Design review of a nanobody against a Streptomyces monooxygenase

The site on this Streptomyces monooxygenase posed a problem of mixed chemistry. Its largely helical surface placed a row of acidic side chains beside a small nonpolar patch and nearby arginines, so a binder had to cover hydrocarbon while compensating charged groups for the water they lost.

Target sequence: MTAIFANTLTLKDPENQEAAKDLEETITEAGAFMQRQPGFRSFRLVRSPKTPESYLIYAEWDDVQVLEAAIAQPDVRTRAAHVRELTQGAPKIYEVVAQADLPA

Starting nanobody (VHH): DVQLVESGGGLVQPGGSLRLSCAASGFTDPIIYMGWFRQAPGKEREFIGSIRLSSSYKFYAVSEKGRFTISRDNSKNTLYLQMNSLRPEDTAVYYCAAYTKEDQRISAYWGQGTLVTVSS

Structure prediction before any mutation:
């Protein structure tokens, strides 16, 4: 069953532009690494246009087992630790119960 | 036209040192991050470490524990891996990776790899 990783992130110091840049770069690097992990499907890092200190990581994986294996990798954990230095986060794993795509 | 070319691999005795190089050329999109990976026979590709090009911020895998140092020539897209105190378990093909970001899109590029053999 398709698994979703979602993490709502809020910068601890919203006025620190270097922290925001560091956060975006760190998560982008993690996403680039995750592209090579078994079961990876897609990754997005999004930011609220009206509350720009607020971000969401949204990633799709083949199933919960491959997602859990990927986030347990030491290099993913190292980057996640850095993200936690910069943000308050709420990571969570979901299973897809319904979806629709643009028709062919 | 995009190329990542690793060099500097070879045969080295246990306890020895080796410096790997990765030359990046032909990139039209900004490189945001470069890194080193390795793959031993029968094993999955393993992350060694990386450097963020904007700030030179580095991440290392905990398992290498200070034996390996990543550096970059600031005037070029050339990445280095200094490996010290080499052990037989470091025997692997070592790969350079570069990641670009254009607008919202990330693209990953890999070199062909350079073989490092650590044996008596």
């Amino acid at each position: 069953m398709t698994a979703i990783f979602a993490n709502t992130l809020t910068l601890k110091d919203p006025e620190n532009q270097e922290a925001a840049k560091d956060l975006e770069e760190t998560i982008t690097e993690a996403g680039a690494f995750m592209q090579r992990q078994p079961g990876f499907r897609s990754f997005r890092l999004v930011r609220s246009p009206k509350t720009p200190e607020s971000y969401l990581i949204y990633a799709e994986w083949d199933d919960v087992q491959v997602l859990e294996a990927a986030i347990a990798q030491p290099d993913v954990r190292t980057r996640a630790a850095h993200v936690r230095e910069l943000t308050q986060g709420a990571p969570k794993i979901y299973e897809v119960v319904a979806q629709a795509d643009l028709p062919a | 036209d995009v190329q990542l070319v690793e060099s500097g691999g070879g045969l080295v005795q246990p306890g020895g040192s080796l410096r790997l190089s990765c030359a990046a050329s032909g990139f039209t999109d900004p490189i945001i991050y470069m890194g080193w990976f390795r793959q031993a026979p029968g094993k999955e590709r393993e992350f060694i470490g990386s450097i963020r090009l904007s700030s030179s911020y580095k991440f290392y895998a905990v398992s290498e524990k200070g034996r390996f140092t990543i550096s970059r020539d600031n005037s070029k897209n050339t990445l280095y891996l200094q490996m010290n105190s080499l052990r037989p378990e470091d025997t692997a093909v070592y790969y350079c990776a570069a990641y670009t970001k254009e607008d919202q899109r990330i693209s990953a590029y890999w070199g062909q790899g350079t073989l490092v053999t650590v044996s008596s």

All structures were predictions, and each verdict on binding was computed from them rather than measured. Numbering runs sequentially along each chain, without an antibody scheme, and all mutations were in the binder.

In the starting model, CDR2 met the target's acidic D22, E25 and E29 and reached its T78, R79 and H82. CDR3 lay around target A32, while framework aromatics rested on target F33, R36 and D75. Each variant was made from and compared with the incumbent, the best design up to that point.

R52I/A108S replaced a CDR2 arginine that formed salt bridges with target D22, E25 and E29 and a hydrogen bond with T26, along with a CDR3 alanine that grazed target Q35 and R36. Predicted binding was greatly reduced, and no reliable complex emerged. Isoleucine cannot pair with carboxylates, making the lost arginine the likelier cause, although the mutations were not separated.

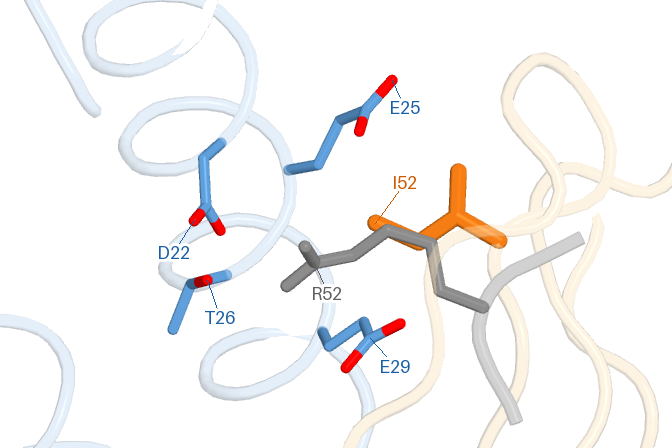
R52I is shown with the old side chain in gray, the new one in orange and target D22, E25, T26 and E29 in blue. Throughout, dashed lines are the polar contacts of just the one model drawn; some don't hold up in repeat predictions, and the text doesn't count them.

F59N put a small amide in place of the CDR2 ring that lay against target T78 and H82. This variant was predicted to bind worse. Its placement was uncertain, but asparagine probably could not supply the broad nonpolar face of phenylalanine.

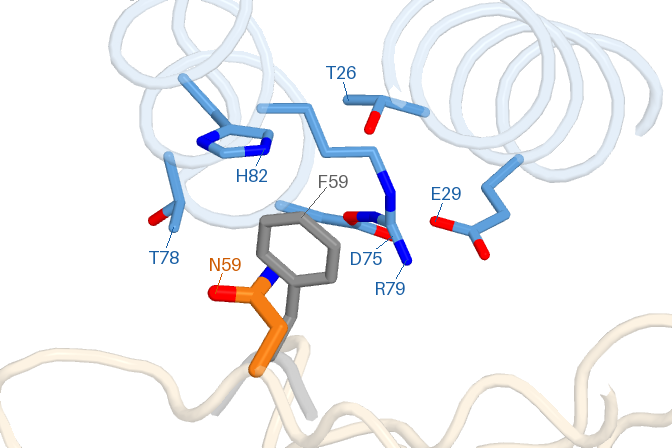
F59N is shown near target T78, R79 and H82.

K101T shortened and neutralized a CDR3 lysine that only brushed target T28. The change was expected to reduce affinity sharply, and it left the binding orientation unresolved. So marginal a contact did not explain so large an effect.

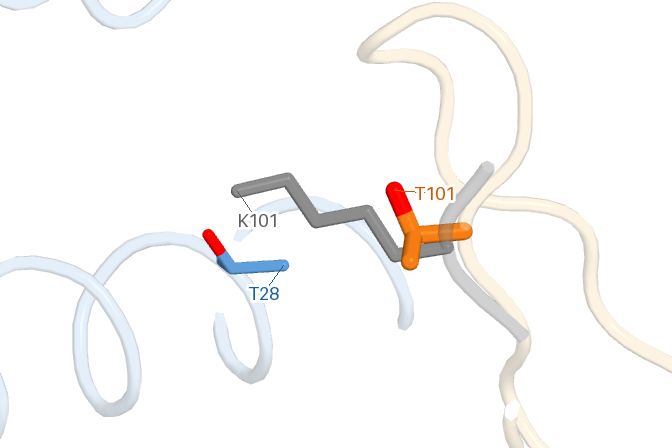
K101T, superimposed on the earlier design's pose, appears beside target T28.

Y99W/A108L enlarged two CDR3 residues, the tyrosine resting on target A32 and the alanine at the fringe of target Q35 and R36. Predicted binding was reduced. With no dependable model to inspect, crowding by either larger side chain remained only a possibility.

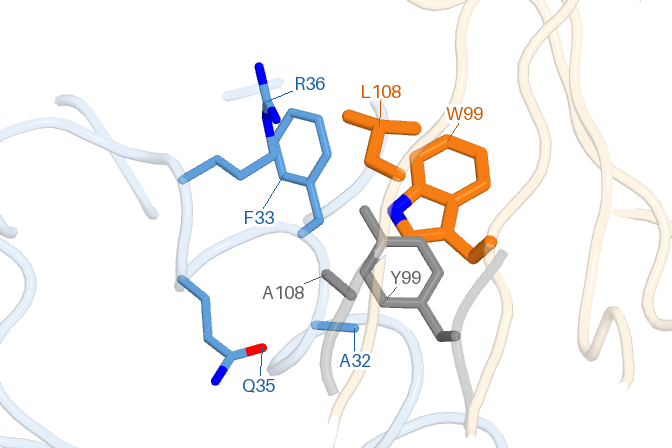
Y99W/A108L is drawn with target A32, F33, Q35 and R36.

Y99R exchanged the same tyrosine over target A32 for arginine, and the variant was predicted to bind far worse. Its contacts could not be assigned, but a charged group was plausibly a poor partner for the nonpolar surface of target A32 and F33.

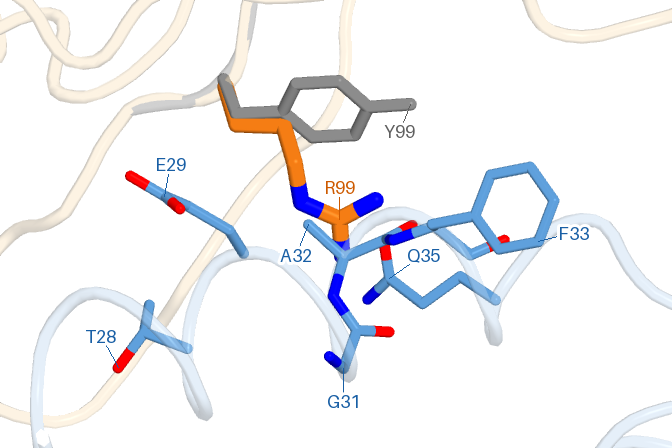
Y99R is overlaid on the earlier design's pose, near target E29, A32 and F33.

I32Q/R52H altered a CDR1 isoleucine that skimmed target T28 and the arginine paired with the target's acidic row. A large loss of affinity was predicted, with no settled binding arrangement. Histidine is shorter than arginine and mostly neutral, so lost salt bridges were a reasonable explanation, though the glutamine may have contributed.

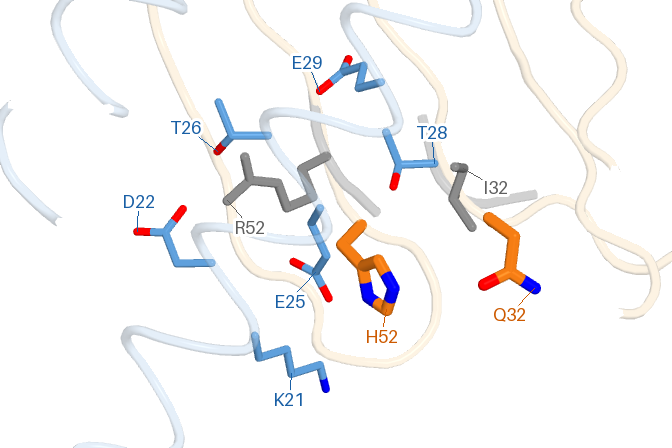
I32Q/R52H is shown with target D22, E25, T26, T28 and E29.

S50T added a methyl group to the CDR2 serine that hydrogen-bonded to target R79. Predicted binding was essentially unchanged. Threonine kept that bond, and binder F47 gained contact with target P74. Either hydroxyl side chain seemed adequate, and the starting design remained the incumbent.

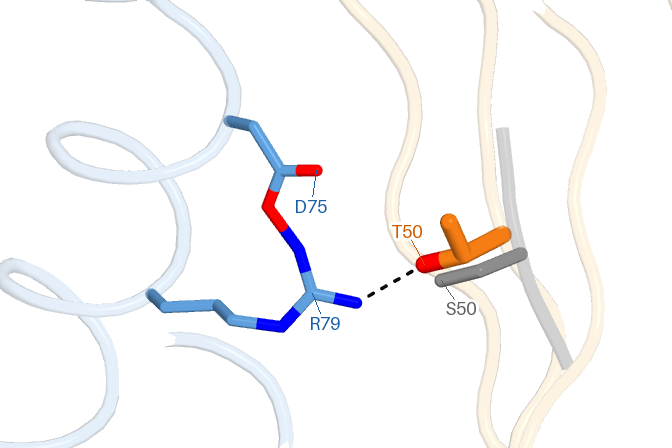
S50T appears beside target D75 and R79.

I32Y/Y33R changed adjacent CDR1 residues, the isoleucine lightly touching target T28 and the tyrosine lying on target E29. The pair was expected to reduce affinity severely and yielded no trustworthy structure. A positive charge near the acidic row was evidently no guarantee. Repulsion from binder R52 or target R79 might have interfered, as might the new ring's bulk.

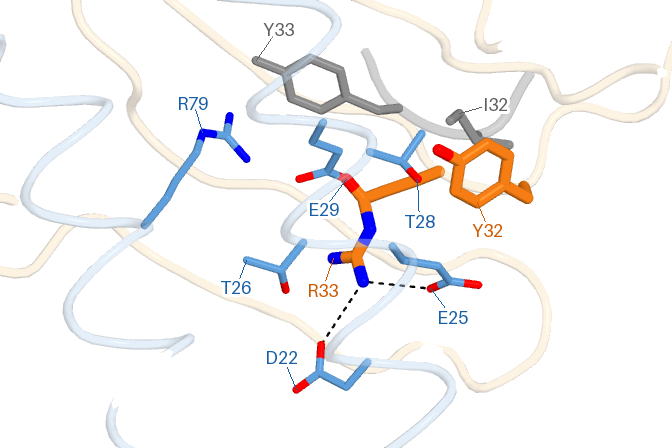
I32Y/Y33R is drawn with target E25, T28, E29 and R79.

Y57D/F59G removed two CDR2 rings, the tyrosine against target H82 and the phenylalanine against target T78 and H82. Predicted binding fell steeply, and the nanobody could not be placed with confidence. Glycine presumably left the packing surface uncovered, while aspartate may have been repelled by target D22.

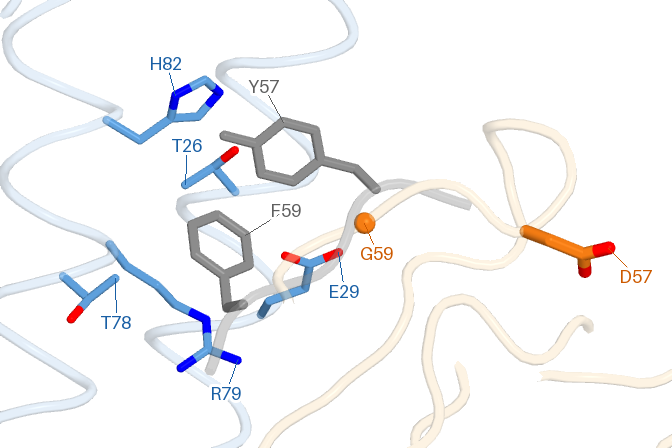
Y57D/F59G is laid onto the earlier design's pose, near target T78, R79 and H82.

P30D/Y57R replaced a CDR1 proline with no persistent target contact and the tyrosine against target H82. This variant was predicted to bind better. Binder R57 formed a salt bridge with target D22, while D30 found no steady partner. Elsewhere, binder F47 gained packing on target P74, and binder I106 lost it on target F43. The added charge pair was the most visible explanation, but an effect of P30D on loop shape could not be excluded. Both mutations passed into the new incumbent.

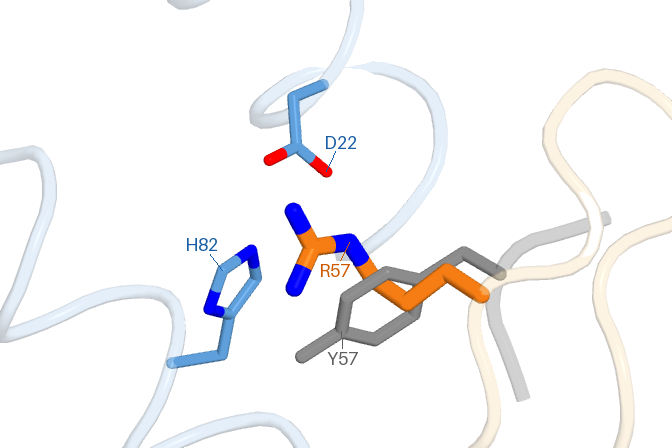
Y57R is shown with target D22 and H82.

F59T substituted threonine for the ring that now touched target T26, T78, R79 and H82. Predicted binding was much reduced, and no credible complex was obtained. The phenylalanine had spanned two helical stretches of the target, a gap probably too wide for a short, branched side chain.

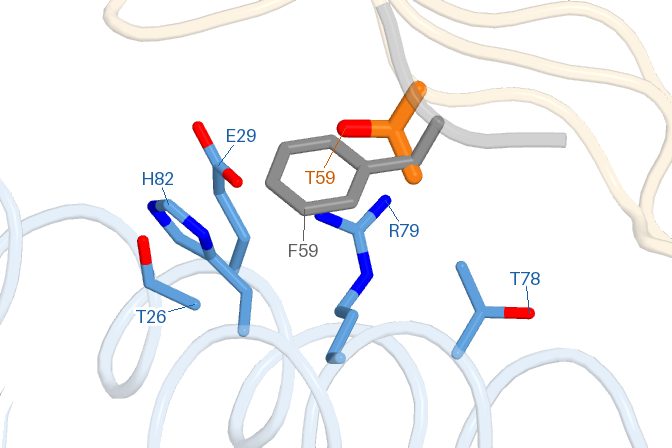
F59T appears among target T26, T78, R79 and H82.

R52Y/F59Q changed that same ring together with the arginine bridging target D22, E25 and E29. The variant was predicted to bind far worse, and its geometry was uncertain. Both replacements could donate hydrogen bonds, but that seemed a poor exchange for a positive charge at one position and nonpolar packing at the other.

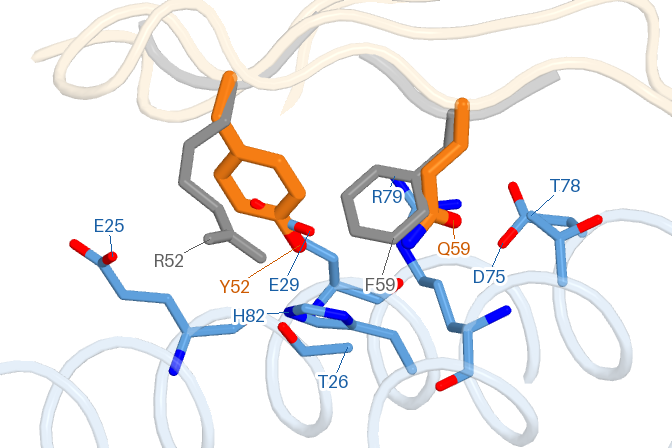
R52Y/F59Q, superimposed on the earlier design's pose, is shown with target E25, E29, T78, R79 and H82.

Y33S trimmed the CDR1 tyrosine that lay across target E29 and A32 and hydrogen-bonded to the E29 backbone. The mutation was expected to enhance affinity. Serine still touched target E29, while binder Y99 gained packing against target E29 and F33 and a hydrogen bond to target D75. Removing one ring apparently let its neighbor settle more closely, and this variant became the incumbent.

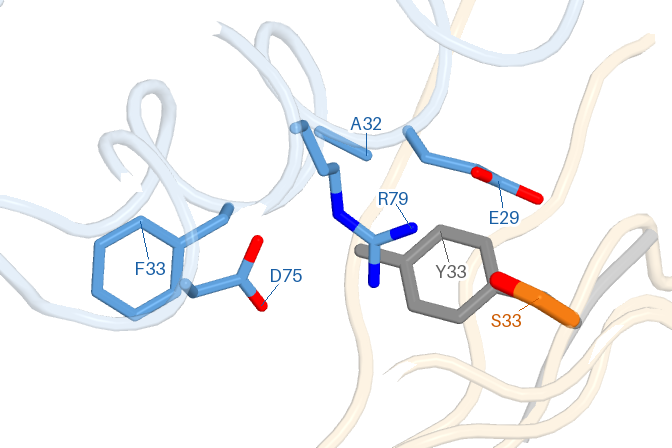
Binder Y33S is drawn with target E29, A32, F33, D75 and R79.

R52H/R57N replaced both CDR2 arginines. R52 had paired with the acidic row while sitting near the like charge of target R79, and R57 had paired with target D22. Predicted binding was reduced. Binder H52 packed along target E25, T26 and E29 and hydrogen-bonded to E29, and N57 hydrogen-bonded to target D22 and H82. Other hydrogen bonds came and went, with that from binder Y99 to target D75 among the losses. The neutral network seemed unable to make up for the salt bridges, though each mutation's share was unknown.

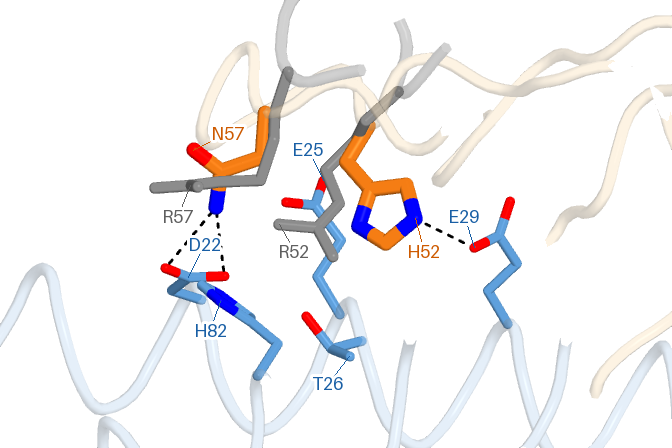
R52H/R57N is shown with target D22, E25, T26, E29 and H82.

Y99I put a branched hydrocarbon in place of the tyrosine that covered target E29, A32 and F33 and hydrogen-bonded to target D75. Predicted binding was improved, and the mutation joined the incumbent. Isoleucine kept the packing partners without the hydrogen bond. Binder S33 gained a hydrogen bond to target E29, and binder A97 met target F33. A snugger nonpolar fit probably outweighed the costs: binder F47 left target P74, the binder A108 backbone lost its bond to target R36, and binder R45 came close to that same positive residue.

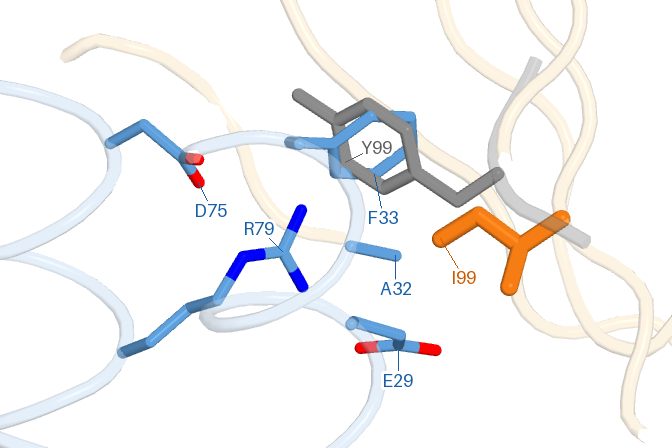
Y99I appears with target E29, A32, F33, D75 and R79.

F59Y/A97F added a hydroxyl to the ring on target T78, R79 and H82 and enlarged the CDR3 alanine on target F33. The combination was predicted to bind worse. Binder F97 still met target F33, but Y59 made only glancing contacts. New packing of binder I32 on target E25 and a hydrogen bond from binder R57 to target H82 did not compensate. The hydroxyl may have unseated the ring, or the bulk at position 97 may have shifted the interface.

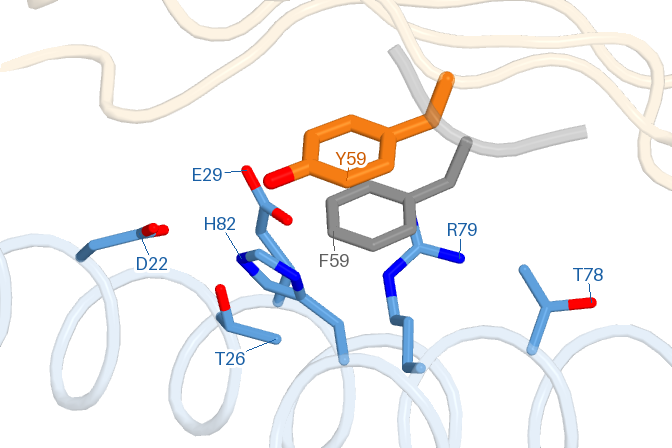
F59Y is drawn among target D22, T26, E29, T78, R79 and H82.

S54T added a methyl group to the CDR2 serine that hydrogen-bonded to target E25. Expected affinity stayed about level. Threonine made the same bond, suggesting that the methyl was tolerated but offered little, and the incumbent kept its serine.

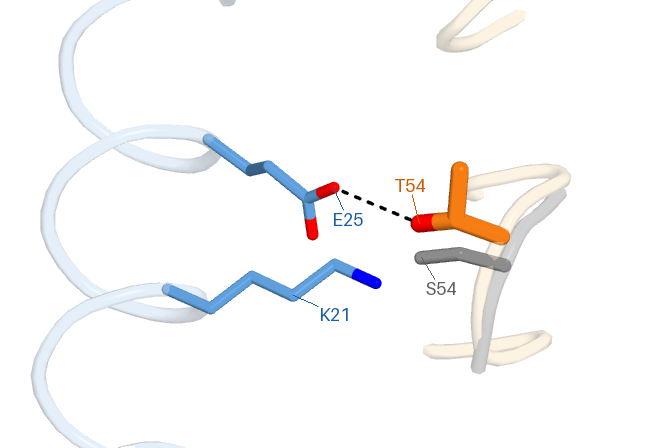
S54T is shown beside target K21 and E25.

F59S cut the ring against target T78, R79 and H82 down to a serine. This was expected to reduce affinity. Serine had no lasting target contact, and binder A97 lost its packing on target F33, although binder R57 gained a hydrogen bond to target H82. The missing aromatic surface was the likely cause, and phenylalanine was retained.

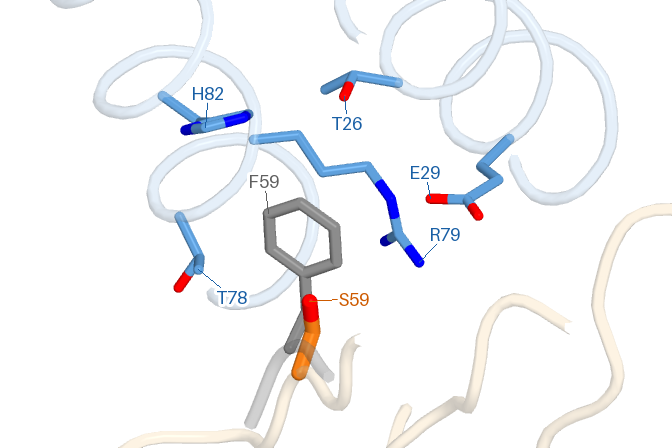
F59S appears near target T78, R79 and H82.

The best design overall carried P30D/Y33S/Y57R/Y99I. It had a confidently modelled interface and was predicted to bind far better than the starting nanobody.

Final sequence: DVQLVESGGGLVQPGGSLRLSCAASGFTDDIISMGWFRQAPGKEREFIGSIRLSSSRKFYAVSEKGRFTISRDNSKNTLYLQMNSLRPEDTAVYYCAAITKEDQRISAYWGQGTLVTVSS

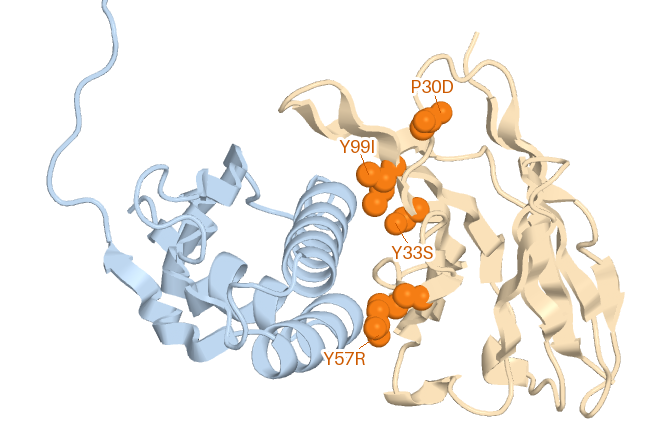
The final complex is shown with the target in pale blue, the binder in pale orange and the P30D/Y33S/Y57R/Y99I side chains as orange spheres.

Taken together, the predictions favored long, positive side chains opposite the target's acidic row, with binder R52 engaging target D22, E25 and E29 and binder R57 also reaching D22. Neither position was mutated alone, so that preference was inferred from paired changes. Beside them, the predictions favored phenylalanine at binder position 59, against target T78, R79 and H82. Small hydroxyl residues, whether serine or threonine, served at binder positions 50 and 54 for hydrogen bonds to target R79 and E25, respectively.

Around target E29, A32 and F33, the models preferred compact residues, serine at binder position 33 and isoleucine at 99, to the original tyrosines. Binder F37, F47, I106 and W110 supplied surrounding packing but were never varied. The predictions argued against neutralizing R52, replacing F59 with a small or polar residue, putting arginine at 99, or exchanging K101 for threonine despite its slight contact. More tentatively, since the evidence came from paired mutations, they also argued against extra bulk at binder positions 32, 97, 99 and 108.